Interviewer: The surface this minibinder covers is a largely helical face of Regulator of CtrA degradation, with nonpolar patches and charged side chains.

The target sequence is MTGNSAESAVAGNITTISFAERMATSEGFATLFREGMALLEETADYLDGPGRDSSRHLSRLGSLAYATESMKLTTRLMQVASWLLLQRAVNDGEMSPDQAAEEKSKVRLEQPEDQERSTAFDELPQELMALIDRSLRLQSRVRHLDRQLNAAPAPARAAPNAVTAQLARVESVFGGSGD

The starting binder is DDEYAEKALKFIKRIIDFYKRIFKDLLDDEDDEEDKEIKEKAAENFIELAALYIILSFIIINLKERSGDPDDIKDYKKAIKKAAKKLLKIILEN

Predicted structure:
Amino acid sequence: MTGNSAESAVAGNITTISFAERMATSEGFATLFREGMALLEETADYLDGPGRDSSRHLSRLGSLAYATESMKLTTRLMQVASWLLLQRAVNDGEMSPDQAAEEKSKVRLEQPEDQERSTAFDELPQELMALIDRSLRLQSRVRHLDRQLNAAPAPARAAPNAVTAQLARVESVFGGSGD
Amino acid sequence: DDEYAEKALKFIKRIIDFYKRIFKDLLDDEDDEEDKEIKEKAAENFIELAALYIILSFIIINLKERSGDPDDIKDYKKAIKKAAKKLLKIILEN
């Protein structure tokens, strides 16, 4: 069926989408957006600076946990930031909701690894643990808003893309472009 | 240049540099099945970062289409795809 992109006008879906769109443009969204962008920058600054020093003192298992959890953290933040930027483009009238919905379907706001902790998680530097905790709370808030916007039954974005599907998408862009 | 999407693209470059350091400094004890599993997860994360780079590039292109010359936009799209290809190559070769 059409789903949410056009006009989910079939029943009460139009009303639900309009209400969710109003929520997405609220002060709550503006706060969420600023928090996401700030966390992105704070995380990059940590990993480029204090995190390098802190990681040098970890045990072997601690170093593996640091690598694993930092990679999960940065991927999570990029997923969240992409979603936030797409939604902001809609709010500012710079992208149509249909265009944004297509791009949002490629964003994973939850990954199975987010619920798992590395074996030596407790050895991680405290500042990294705090960044991880903040990122998970931010992700949860963004997922909540995304579900409200997608109250209609269009689960294409809910399904995690397999690595193969993501690779094919990337390769289609790279393989087809001139260079 | 004040746009958050371009700042997010610069963030991706910082993360790639971070991943290169991790592979060099922390995951270089080769060959065990635990390290192999971690490297496979890292490759998945790199692929996801490349996909996100493409999404962010579409956001930037859309912004420029609202204000730009169509020929400049076509050239910009070509440059973005070329940059994304280089990014993915770096990520996969780490």
């Amino acid at each position: 069926m059409t789903g949410n992109s056009a006009e989910s006008a079939v029943a009460g879906n139009i009303t639900t989408i309009s209400f969710a769109e109003r929520m997405a443009t609220s002060e709550g969204f503006a706060t969420l957006f600023r928090e996401g962008m700030a966390l992105l920058e704070e995380t990059a600054d940590y990993l480029d600076g204090p995190g390098r020093d802190s990681s040098r003192h970890l045990s072997r298992l601690g170093s593996l946990a640091y690598a694993t959890e930092s990679m999960k953290l940065t991927t999570r933040l990029m997923q969240v930031a992409s979603w936030l930027l797409l939604q902001r483009a809609v709010n500012d009238g710079e992208m149509s909701p249909d265009q944004a919905a297509e791009e949002k379907s490629k964003v994973r706001l939850e990954q199975p690894e987010d619920q798992e902790r590395s074996t030596a998680f407790d050895e991680l530097p405290q500042e990294l643990m705090a960044l991880i905790d903040r990122s998970l709370r931010l992700q949860s808030r963004v997922r909540h808003l995304d579900r409200q916007l997608n109250a209609a039954p269009a689960p294409a974005r809910a399904a995690p893309n397999a690595v193969t599907a993501q690779l094919a998408r990337v390769e289609s862009v790279f393989g087809g472009s001139g260079d | 240049d004040d746009e958050y999407a371009e700042k997010a693209l610069k963030f991706i470059k910082r993360i790639i540099d971070f991943y290169k350091r991790i592979f060099k400094d922390l995951l270089d004890d080769e060959d065990d099945e635990e390290d192999k599993e971690i490297k496979e997860k890292a490759a998945e994360n790199f692929i996801e970062l490349a996909a996100l780079y493409i999404i962010l590039s579409f956001i930037i292109i859309n912004l420029k289409e609202r204000s730009g010359d169509p020929d400049d936009i076509k050239d910009y799209k070509k440059a973005i795809k070329k940059a994304a290809k280089k990014l993915l190559k770096i990520i996969l070769e780490n």

How does the binder sit there?

Designer: Its first two helices lie across target residues such as Met71, Met78 and Leu85, while the third meets the region around Phe174. Every structure and outcome here is computed, with no affinity measurement behind it.

Interviewer: What does Glu44Asn do to the strength of the complex?

Designer: Nothing notable, by prediction. Glu44, on the binder's second helix, lies near the target's like-charged Glu113. Asparagine removes that possible repulsion but finds no lasting partner. The working design stays unchanged.

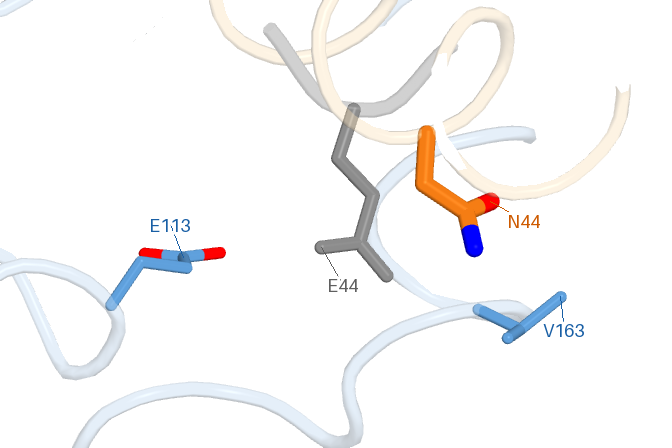
Glu44Asn near target Glu113 and Val163, with the old side chain gray, the new one orange and target residues blue. These views use one predicted model apiece and draw its polar contacts as dashes; the text counts only contacts that most of the models share.

Interviewer: Up, down, or flat: binding after Ile38Pro/Ile54Val?

Designer: Predicted down. These second-helix isoleucines rest against target Leu64 and Val170 respectively, and neither replacement keeps its contact. Binder Glu48 also loses its salt bridge to target Arg108. Proline can disrupt a helix and valine has less reach, so either might be responsible. Both are dropped.

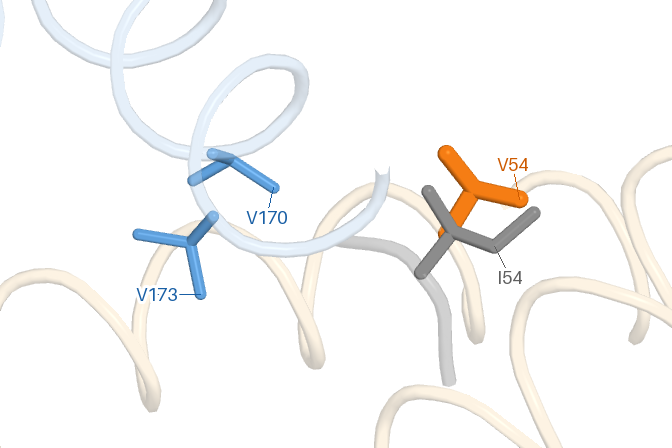
Ile54Val with target Val170 and Val173.

Interviewer: Say what Phe11Trp/Ala42Lys does to the interaction with the target.

Designer: It loosens it greatly in the prediction. Phe11, on the first helix, nestles among target Leu40, Ala44 and Met78, and second-helix Ala42 touches Met71. The candidate has no reliable bound arrangement, so new contacts can't be read. Either larger side chain might crowd a close nonpolar fit. Neither is kept.

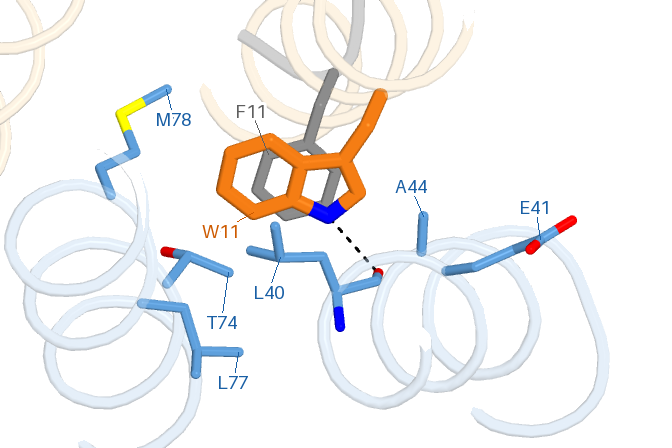
Phe11Trp with target Leu40, Ala44 and Met78 among its neighbors.

Interviewer: What does Asp35Leu do to the complex?

Designer: It is predicted to strengthen it, and this becomes the working design. The second-helix aspartate gives up a salt bridge to target Arg60, and leucine makes no firm contact, although binder Glu48 now leans on target Thr75. The contacts don't really explain the gain; leucine may simply suit a helix better.

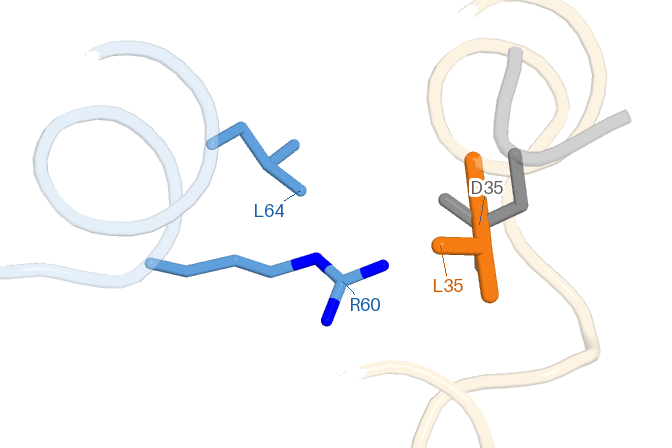
Asp35Leu beside target Arg60 and Leu64.

Interviewer: Is binding up, down, or flat after Tyr4Leu?

Designer: Sharply down, as modelled. Early in the first helix, Tyr4 spans target Phe33, Met37 and Arg88, whereas leucine reaches only Phe33. Small gains and losses occur elsewhere, but the broad aromatic ring seems necessary to cover this patch. Tyrosine stays.

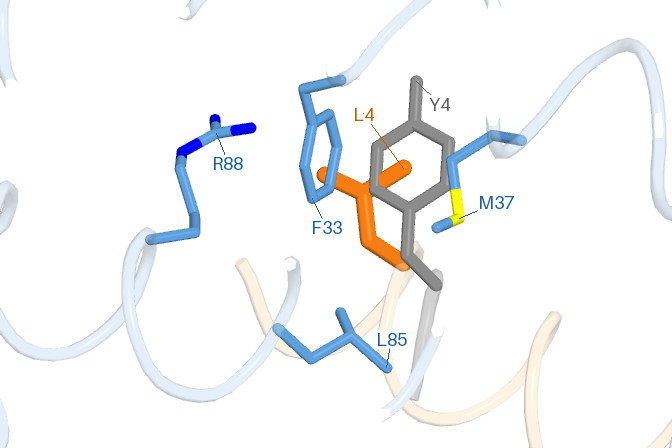
Tyr4Leu with target Phe33, Met37, Leu85 and Arg88.

Interviewer: Say what Glu30Tyr/Phe46Tyr does to the interaction.

Designer: It tightens the computed interaction, and both mutations join the working design. Glu30, in the loop after the first helix, has no regular partner. Tyrosine there lies against target Arg60 and Leu64 and hydrogen-bonds to the Arg60 backbone, as does binder Asp29. Binder Ile15 also gains target Met78. Second-helix position 46 holds no contact before or after. Tyr30 is the more visible explanation, but the pair is never separated.

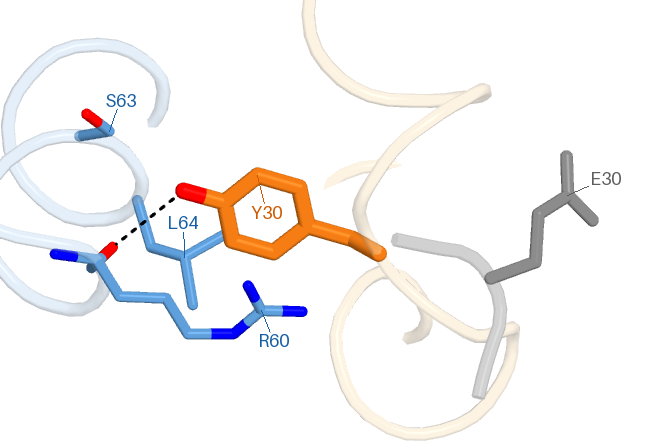
Glu30Tyr with target Arg60, Ser63 and Leu64.

Interviewer: What does Ala5Tyr do to the strength of the complex?

Designer: It weakens it, according to the prediction. First-helix Ala5 only grazes target Leu85. Tyrosine presses against that leucine and hydrogen-bonds to the target's Ala89 backbone, but binder Ile59 loses its own hold on Leu85. The ring may displace a useful contact, so alanine stays.

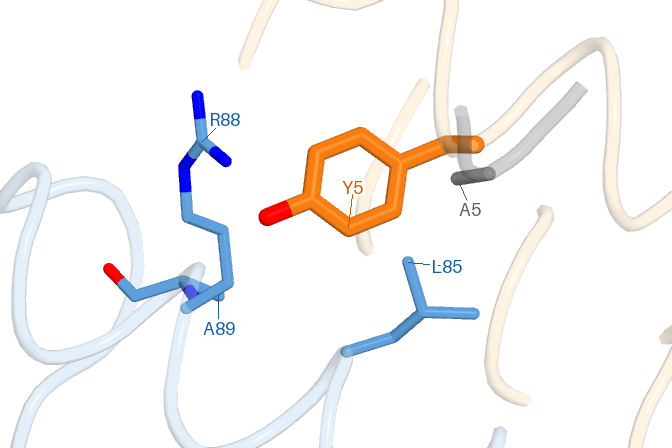
Ala5Tyr with target Leu85, Arg88 and Ala89.

Interviewer: Up, down, or flat after Ile15His/Glu48Lys?

Designer: Predicted binding is far down. On the first helix, histidine keeps Ile15's contact with target Thr74 but trades Met78 for Leu47. On the second, lysine pairs with target Glu113, abandoning Glu48's hydrogen bond to Gln79 and salt bridge to Arg108. The binder shifts, and its Arg14 lets go of target Ala44 and Asp45. A polar ring among nonpolar neighbors and a reversed charge could each hurt. Both are discarded.

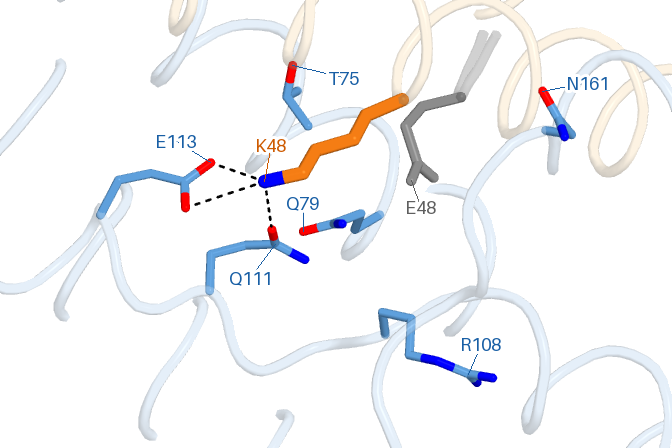
Glu48Lys with target Gln79, Arg108 and Glu113 among its neighbors.

Interviewer: Tell me what Asp2Ile does to the interaction.

Designer: Nothing notable; the modelled interaction holds. At the start of the first helix, isoleucine gives up Asp2's salt bridge to target Arg88, but binder Asp1 takes it over, which may compensate. The working design keeps Asp2.

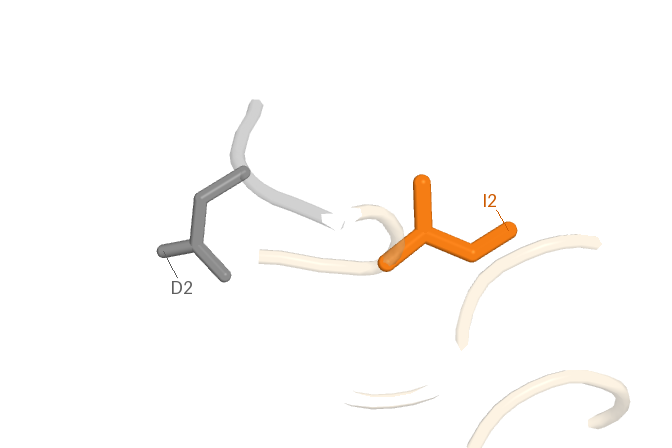
Asp2Ile, with the old binder laid onto the new pose and no target residue close enough to draw.

Interviewer: What does Arg14Lys/Ile61Arg do to the complex?

Designer: It is expected to weaken it greatly. On the first helix, lysine retains Arg14's packing on target Ala44 and its salt bridge to Asp45, but loses the Asp48 bridge and the hydrogen bond to the Ala44 backbone. Arginine's branched tip can serve more partners. On the second helix, replacing Ile61 with a charged residue forfeits target Phe174. Either loss could matter, and neither mutation is kept.

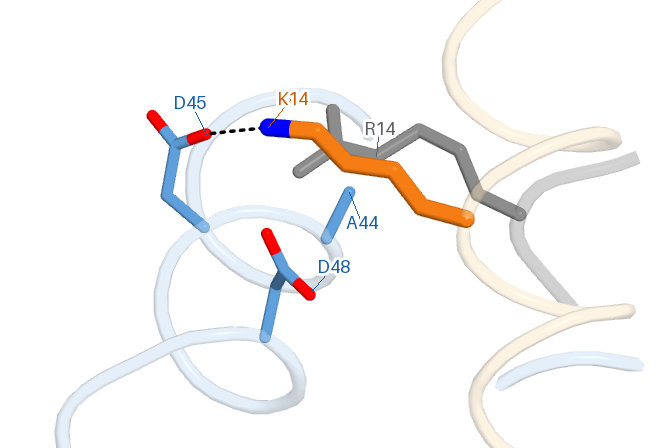
Arg14Lys with target Ala44, Asp45 and Asp48.

Interviewer: Is binding up, down, or flat with Ala51Leu/Ile91Trp?

Designer: Flat, by prediction. Second-helix Ala51 just brushes target Gln166 and Arg169, while leucine settles against Val163 and Gln166. On the third helix, tryptophan exchanges Ile91's contact with Val163 for Pro160. Despite further contacts elsewhere, the added bulk brings no clear benefit, so the working design stands.

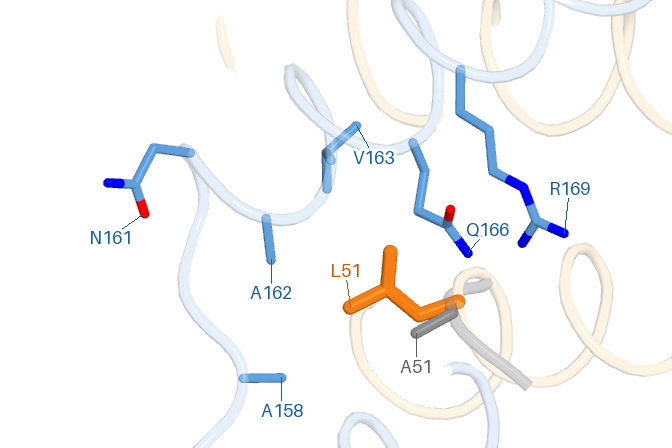
Ala51Leu with target Val163, Gln166 and Arg169 among its neighbors.

Interviewer: Say what Ile61Arg/Leu88Ala does to the interaction.

Designer: It loosens the predicted interaction. Arginine again loses target Phe174, while alanine on the third helix is too short to keep Leu88's contacts with target Val163, Gln166 and Leu167. The binder shifts too. Both mutations strip nonpolar packing from the same region, but Ile61Arg never appears alone, so its share is uncertain. Neither carries forward.

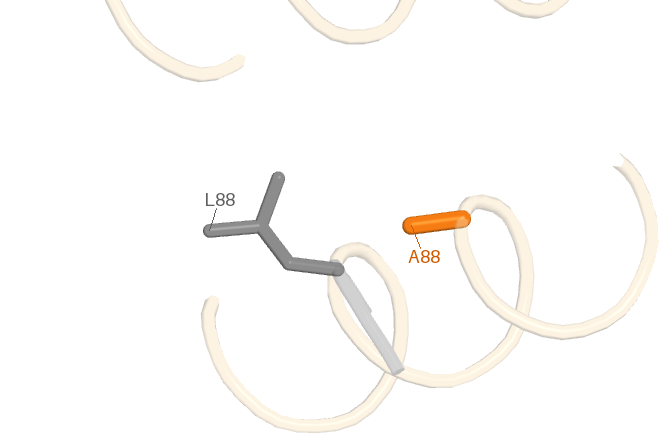
Leu88Ala, with the old binder laid onto the new pose and no target residue near enough to show.

Interviewer: What does Leu35Glu do to the strength of the complex?

Designer: It weakens the modelled complex. Leu35 now lightly touches target Leu64. Glutamate holds no partner, not even Arg60, and binder Ile38 and Asn45 lose contacts with target Met71. Glutamate favors helices, so helix preference alone can't explain this position. With both acids faring worse than leucine, nonpolar character may matter. Leucine stays.

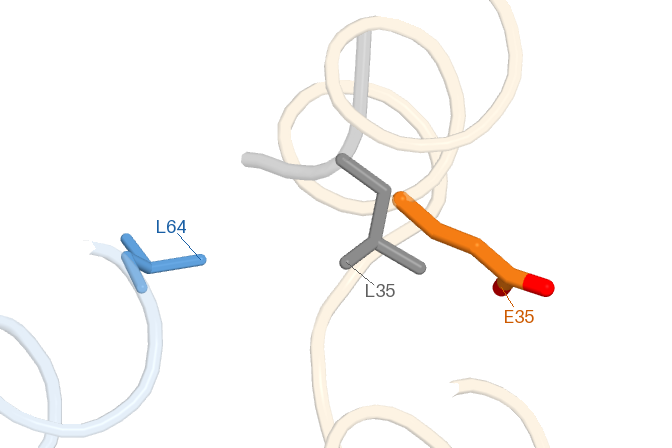
Leu35Glu beside target Leu64.

Interviewer: Up, down, or flat: binding after Glu48Ala/Leu56Phe?

Designer: Far down in the prediction. Both sit on the second helix. Alanine cannot make Glu48's polar links to target Gln79 and Arg108, while phenylalanine touches Ser82 just as leucine does. Binder contacts with target Met71 and Met78 also slip. Losing Glu48 is a plausible cause, though the bulkier ring may contribute. Both are set aside.

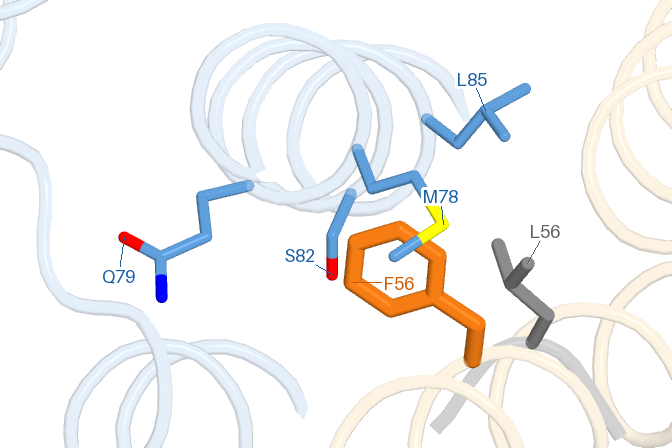
Leu56Phe with target Met78, Gln79, Ser82 and Leu85.

Interviewer: Say what Ile22Met/Leu56Ile does to the interaction.

Designer: It is predicted to tighten it, and both enter the working design. Late in the first helix, methionine keeps Ile22's contact with target Ala67 and swaps Tyr66 for Met71. At position 56, isoleucine moves the contact from target Ser82 to Leu85, a more natural partner for a hydrocarbon. Both may improve the nonpolar fit, but neither can be credited alone.

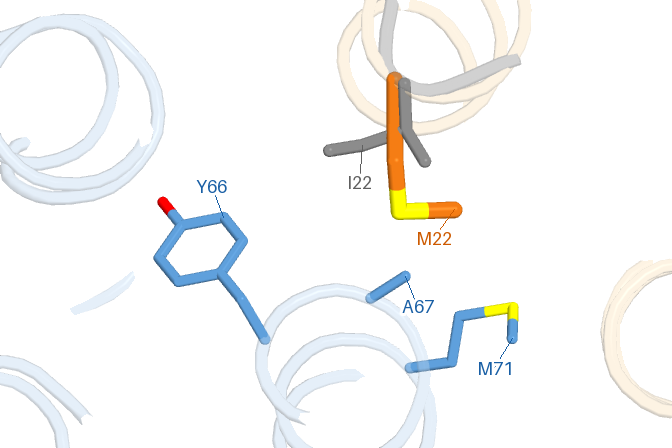
Ile22Met with target Tyr66, Ala67 and Met71.

Interviewer: Which design comes out best overall?

Designer: The one carrying Ile22Met/Glu30Tyr/Asp35Leu/Phe46Tyr/Leu56Ile. It is predicted to bind far better than the start, with a confidently modelled interface.

Its sequence is DDEYAEKALKFIKRIIDFYKRMFKDLLDDYDDEELKEIKEKAAENYIELAALYIIISFIIINLKERSGDPDDIKDYKKAIKKAAKKLLKIILEN

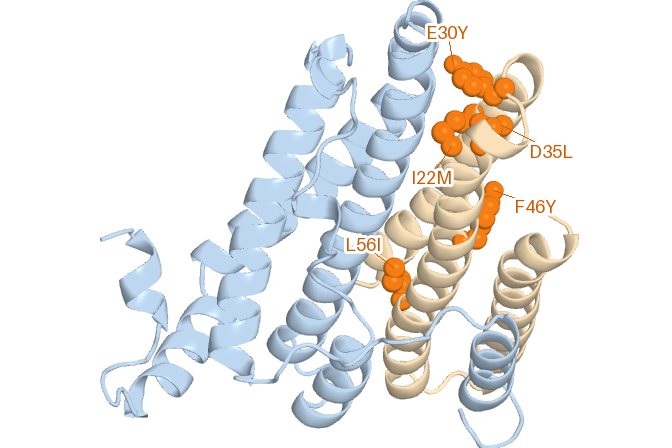
The whole final complex, with the target pale blue, the binder pale orange and side chains that differ from the start as orange spheres.

Interviewer: What does this target want from a binder?

Designer: The predictions favor closely fitted nonpolar packing, supported by specific charges. The clearest evidence is for the binder's aromatic Tyr4 over target Phe33, Met37 and Arg88, a small residue at position 5, and leucine rather than an acid at 35.

Paired mutations point, less certainly, to Phe11 against target Leu40 and Ala44, Ile15 against Met78, Met22 and Ile38 against Met71, Tyr30 against Arg60 and Leu64, and Ile56 against Leu85. Binder Ile54, Ile61 and Leu88 supply aliphatic cover for the target's Val163 to Phe174 stretch. Among charges, the predictions favor binder Arg14 facing target Asp45 and Asp48, and binder Glu48 facing Gln79 and Arg108.

They argue against proline within a helix, charges in place of nonpolar contacts, shortened packing residues and extra bulk at snug sites. A new contact may be worth little if it displaces an existing one.